Client: The target is a HigB family toxin from a bacterial type II toxin-antitoxin system, and the binder is a nanobody.
Target sequence: MRIIAWSTLAAYVEGHPETAVPLTRWRTLLRAAKWASMDDVRRAAPNATVLNAERVKFEVAGGKHRLIVVIDFGRQIAFVKFIGTHGEYDKIDALTVSRF
Starting nanobody sequence: QVQLVESGGGLVQAGGSLRLSCAASGRTSSIAIVGWFRQAPGKEREFVAAIRWRGGSTYYADSVKGRFTISRDNAKNTVYLQMNSLKPEDTAVYYCAATDLLTTLYSNTELYEYWGQGTQVTVSS
How does the starting design sit?

Consultant: Mostly through its long CDR3 loop, laid against a largely helical surface of the toxin. Binder D100 hydrogen-bonds to the target's W6, L101 lies against A10 and V13, and L102 rests on E14. Further along the loop, L111 covers A20, V21 and T24, while two acids face target arginines: E110 pairs with R25, and E113 with R27 and R31. These structures, and every effect on binding we discuss, are a prediction model's plausible estimates; nothing has been measured.

Client: The first round combines L105V+Y114K, both in CDR3. What were the old residues doing?

Consultant: L105 makes only light contact with the target's P17, A20 and V21, and Y114 has no steady contact. With both replacements, predicted binding is improved, so the pair is carried forward. V105 keeps the same light contacts and K114 gains none. Nearby, T103 now rests on A20 and E110 reaches V21, while L111 loses much of its packing. A small resettling of the loop may be responsible, but the contacts don't say which replacement matters.

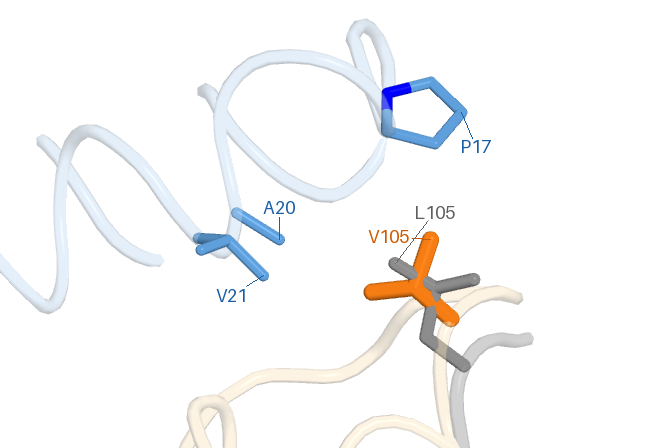
Gray shows the old side chain, orange the new one and blue the target's residues: L105V near P17, A20 and V21. Each close-up shows one of several predicted models, with close polar atoms joined by dashes; the text goes by what most predictions agree on, which may be fewer bonds.

Client: Next comes L102T+N108D. L102 lies against the target's E14 and N108 against V21. Does either contact depend on the original side chain?

Consultant: Apparently not: predicted binding is unchanged, and the best design so far stays as it was. T102 still meets E14 and D108 still meets V21. Since both contacts survive, the flat result is unsurprising, though two opposing effects could also cancel.

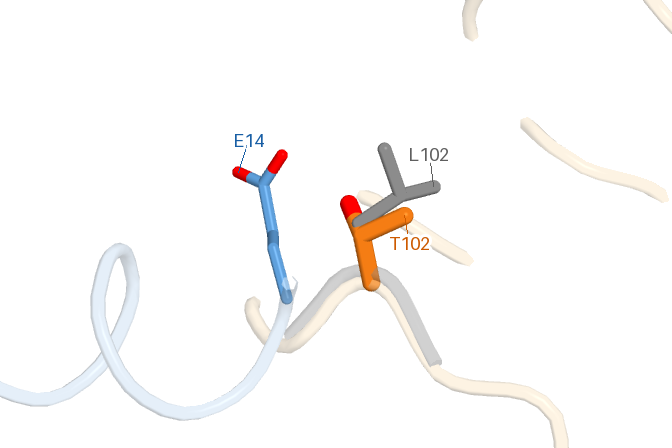
L102T beside the target's E14.

Client: Then D100K+L111P. What is at stake there?

Consultant: D100 hydrogen-bonds to W6 and, in the best design so far, also forms a salt bridge with the target's R27. L111 touches A20 and T24 only lightly. The pair is strongly disfavored by the calculation, which no longer finds a dependable placement for the binder, so neither replacement is kept. K100 puts a positive charge where a negative one faced an arginine, a likely contributor. The proline may also matter; this round can't separate them.

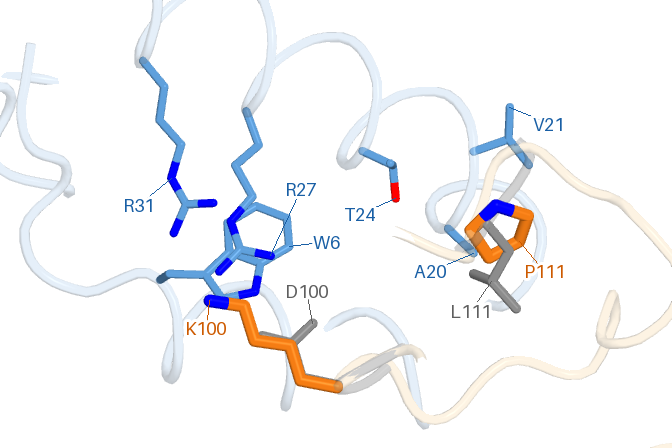
D100K and L111P, laid onto the earlier design's pose, with the target's W6, A20, V21, T24, R27 and R31.

Client: The next round is T103V+E110W. T103 rests on the target's A20, and E110 touches V21 while pairing with R25. How does the pair fare?

Consultant: Predicted affinity is far lower, and the modelled interface can't be trusted, so the best design so far stands. Tryptophan has no negative charge to offer R25, which probably hurts. Whether T103V adds to the damage is unknown from this pair.

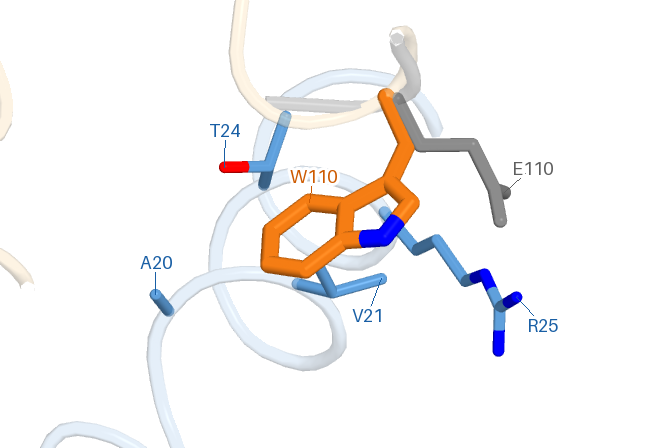
E110W, laid onto the earlier design's pose, near the target's A20, V21, T24 and R25.

Client: Now E110P+E113W, which replaces both acids. E113 touches the target's T24 and pairs with R27. Can the interface do without them?

Consultant: Not with these substitutes: predicted binding is greatly reduced, with no reliable placement left, and the pair is dropped. Losing E110's charge opposite R25 is again a plausible factor. The share due to the bulky W113 can't be isolated.

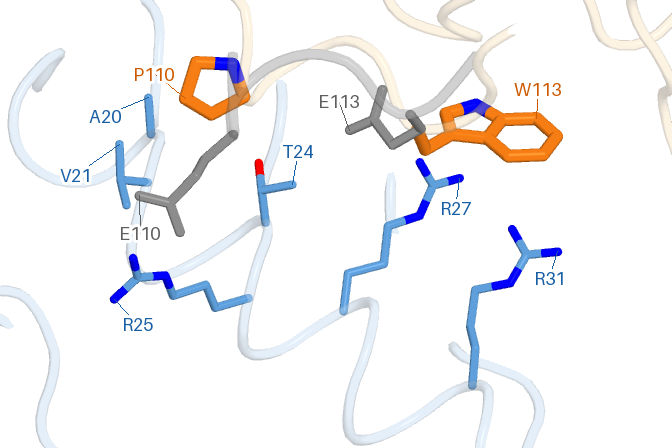
E113W and E110P near the target's A20, V21, T24, R25, R27 and R31.

Client: Moving to L101F+L102A: L101 now packs against the target's W6, A10, V13 and A20, and L102 against E14. One side chain grows and the other shrinks. What happens?

Consultant: Predicted binding is reduced, and the pair is not adopted. Yet F101 keeps all of L101's contacts and adds L23 and T24, and A102 still touches E14. More contacts therefore don't guarantee a better prediction. One possible cost is that K114 now lies close to the target's R31, placing two positive charges near each other.

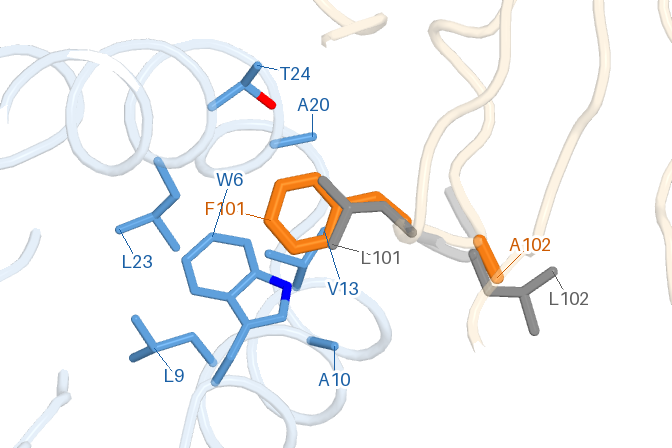
L101F and L102A near the target's W6, L9, A10, V13, A20, L23 and T24.

Client: Next is N108G+L111I, with N108 on the target's V21 and L111 lightly touching A20 and T24. Those look like modest contacts.

Consultant: Even so, predicted affinity drops sharply and the binder's placement becomes uncertain; the best design so far is kept. Glycine can loosen a loop, which might contribute, but the contacts don't explain so large a fall, and the two replacements can't be told apart.

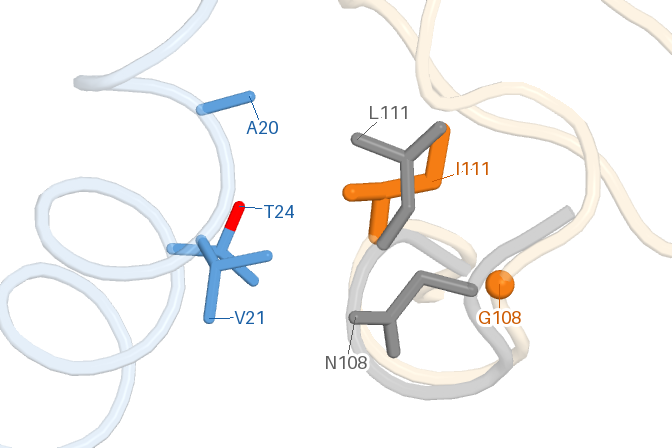
L111I and N108G near the target's A20, V21 and T24.

Client: The following round is T104S+E113L. T104 barely reaches the target's P17, and E113 has its contact with T24 and its salt bridge with R27. What does the model make of it?

Consultant: Predicted binding is improved, and both replacements join the best design so far. S104 keeps its light touch on P17. L113 stays against T24 but gives up the salt bridge. D100 still pairs with R27, which may be why E113's charge is dispensable, with an uncharged leucine suiting the spot beside T24. Because the two came together, the credit stays shared.

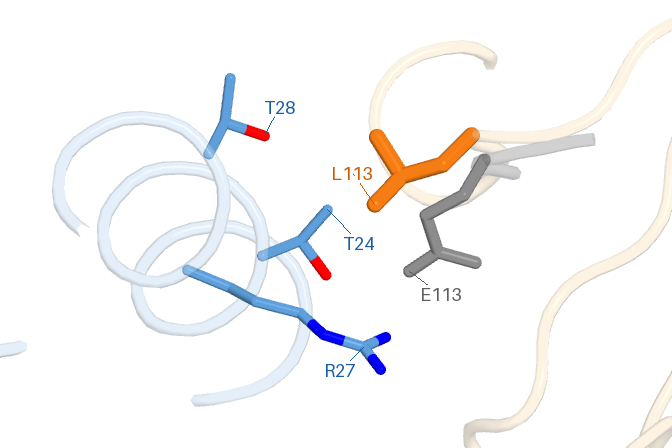
E113L near the target's T24, R27 and T28.

Client: T103D is a single replacement. T103 sits on the target's A20; how does an acid do there?

Consultant: It is heavily disfavored by the calculation, and confidence in the pose collapses, so T103 stays. A charged side chain against small, nonpolar A20 is a likely mismatch. With only one replacement made, the loss belongs to T103D.

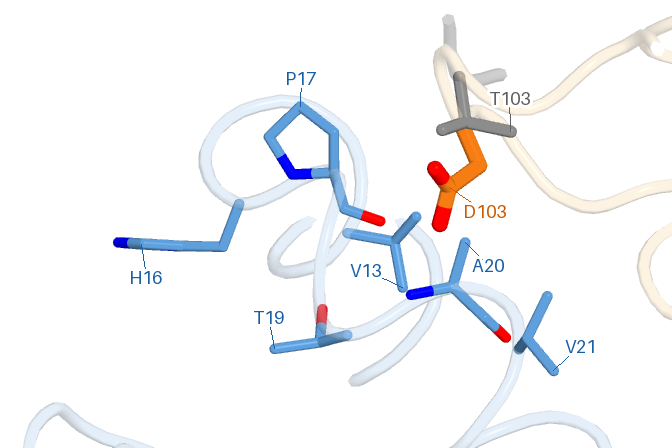
T103D, laid onto the earlier design's pose, near the target's V13, H16, P17, T19, A20 and V21.

Client: And L113Y, which puts an aromatic ring where L113 touches the target's T24?

Consultant: Predicted binding is far weaker, without a trustworthy pose, and L113 is retained. Tyrosine is larger than leucine and carries a polar hydroxyl, so the likeliest reading is that it fits poorly here.

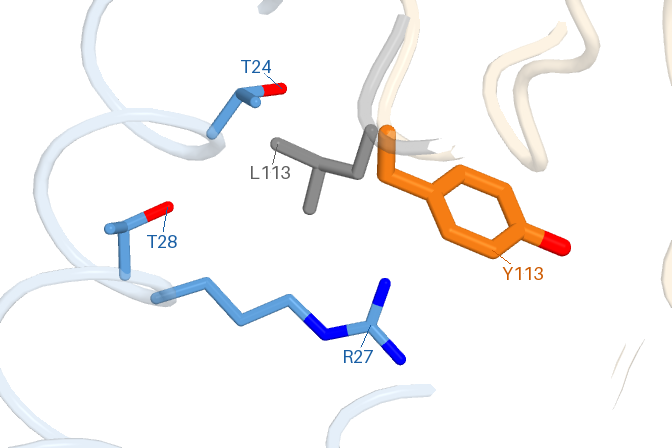
L113Y, laid onto the earlier design's pose, near the target's T24, R27 and T28.

Client: E110D keeps the negative charge but shortens the side chain. E110 both touches the target's V21 and pairs with R25. Is charge enough?

Consultant: Not entirely: predicted affinity is lower, and E110 remains. D110 holds the salt bridge with R25 but loses contact with V21. The shorter side chain probably can't serve both.

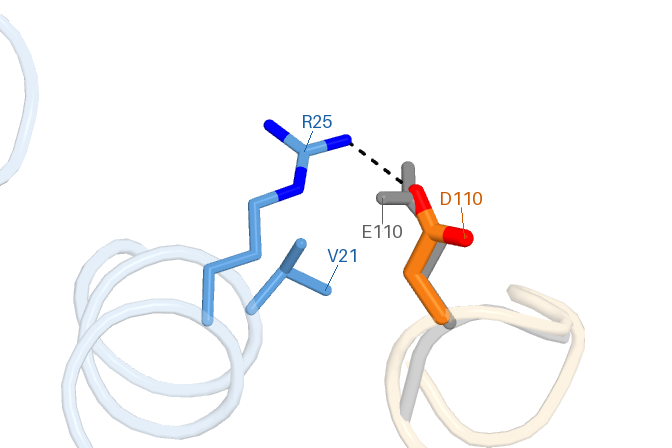
E110D near the target's V21 and R25.

Client: The next round repeats E110D and adds S104D, at the position lightly touching the target's P17. Does the second acid change the picture?

Consultant: It appears to deepen the loss. Predicted binding falls much further below the best design so far than with E110D alone, and no dependable pose remains, so neither is taken up. A charge near nonpolar P17 may be unwelcome, though S104D was not tried by itself.

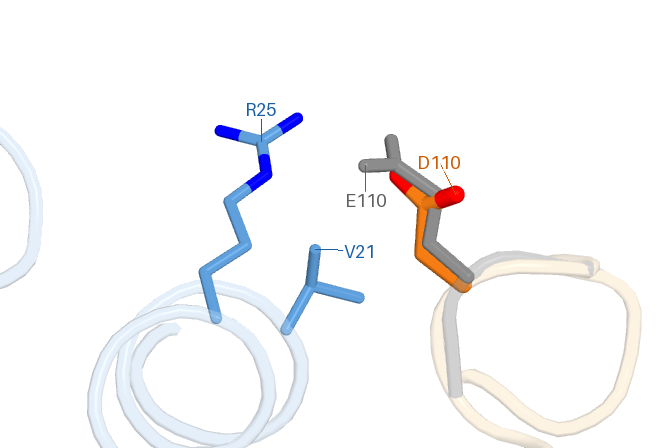
E110D, laid onto the earlier design's pose, near the target's V21 and R25.

Client: T109S trims a CDR3 residue that has no steady contact with the target. Any effect?

Consultant: Essentially none: predicted binding is unchanged, and T109 is kept. S109 has no steady contact either, which fits a position facing away from the interaction.

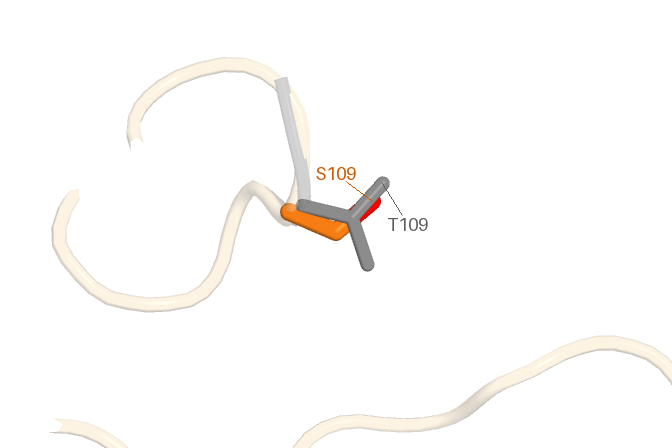
T109S, with no target residue close enough to be drawn.

Client: L102Y returns to the position resting on the target's E14, this time with a larger, aromatic side chain. How does it compare?

Consultant: Predicted affinity is higher, and Y102 is carried forward. It still rests on E14, and R54 in the binder's CDR2 now forms a salt bridge with that same residue. Tyrosine's added size and polar hydroxyl may suit the spot, and the new charge pairing probably helps.

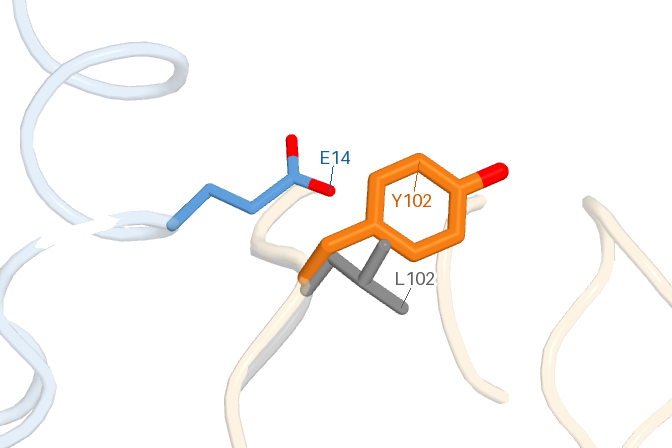
L102Y beside the target's E14.

Client: Then R54K+D100Y. R54 has that salt bridge with the target's E14, and D100 has its hydrogen bond to W6 and salt bridge with R27. What follows?

Consultant: A large predicted loss, again with no settled pose, so both originals stay. Lysine preserves the positive charge at 54, whereas tyrosine removes the negative one at 100. That makes D100Y the more obvious suspect, but the pair doesn't prove it.

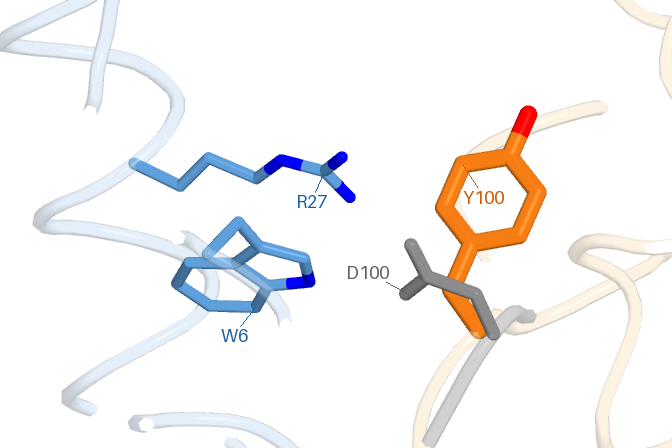
D100Y, laid onto the earlier design's pose, near the target's W6 and R27.

Client: D100E keeps the charge and lengthens the side chain. Is that a fair substitute for D100?

Consultant: Not a full one: predicted binding is reduced, and D100 is kept. E100 retains the salt bridge with R27 but loses the hydrogen bond to W6. Aspartate's shorter length seems better matched to making both.

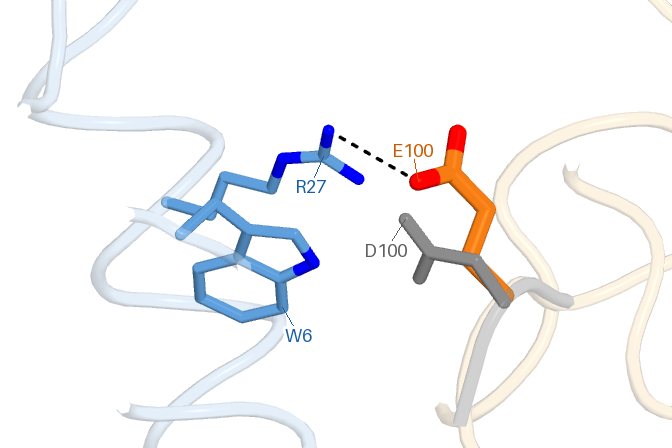
D100E near the target's W6 and R27.

Client: Where does that leave the design, and what does this target want from a binder?

Consultant: The overall best is the start plus L102Y+T104S+L105V+E113L+Y114K, with predicted binding greatly improved over the start.
Final nanobody sequence: QVQLVESGGGLVQAGGSLRLSCAASGRTSSIAIVGWFRQAPGKEREFVAAIRWRGGSTYYADSVKGRFTISRDNAKNTVYLQMNSLKPEDTAVYYCAATDLYTSVYSNTELYLKWGQGTQVTVSS

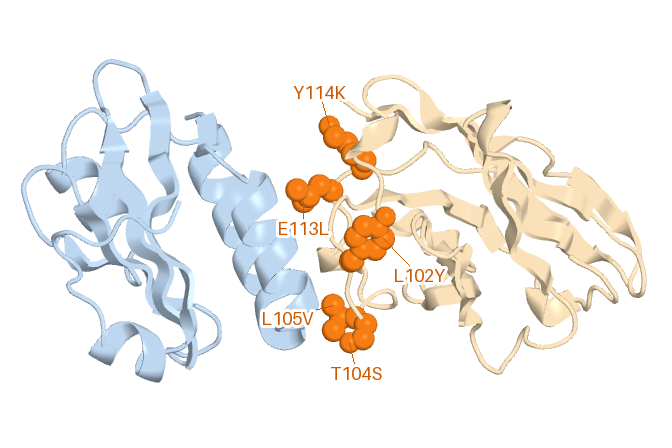
The whole final complex, target pale blue and nanobody pale orange, with the side chains that differ from the start as orange spheres.

Client: Which positions carry it, and what should be avoided?

Consultant: The predictions favor acids of specific length at two CDR3 positions. Aspartate at 100 serves both W6 and R27, and glutamate at 110 serves both R25 and V21; even swapping one acid for the other costs something. Between them, L101 covers the nonpolar patch of W6, A10, V13 and A20, and its phenylalanine variant, tested only alongside L102A, did not help.

Position 102, over E14, tolerates change and does best with tyrosine, while R54 offers E14 a positive charge. At 103, keep the small, uncharged threonine: aspartate is strongly disfavored, and valine was tested only beside E110W. At 113, leucine against T24 looks suitable; tyrosine is disfavored, and tryptophan fell in a pair. Position 109 seems free to vary, at least to serine.

Above all, avoid a positive charge near the target's arginines, a negative one against A20, and the assumption that more contacts mean tighter predicted binding. Where replacements came in pairs, their separate effects remain open.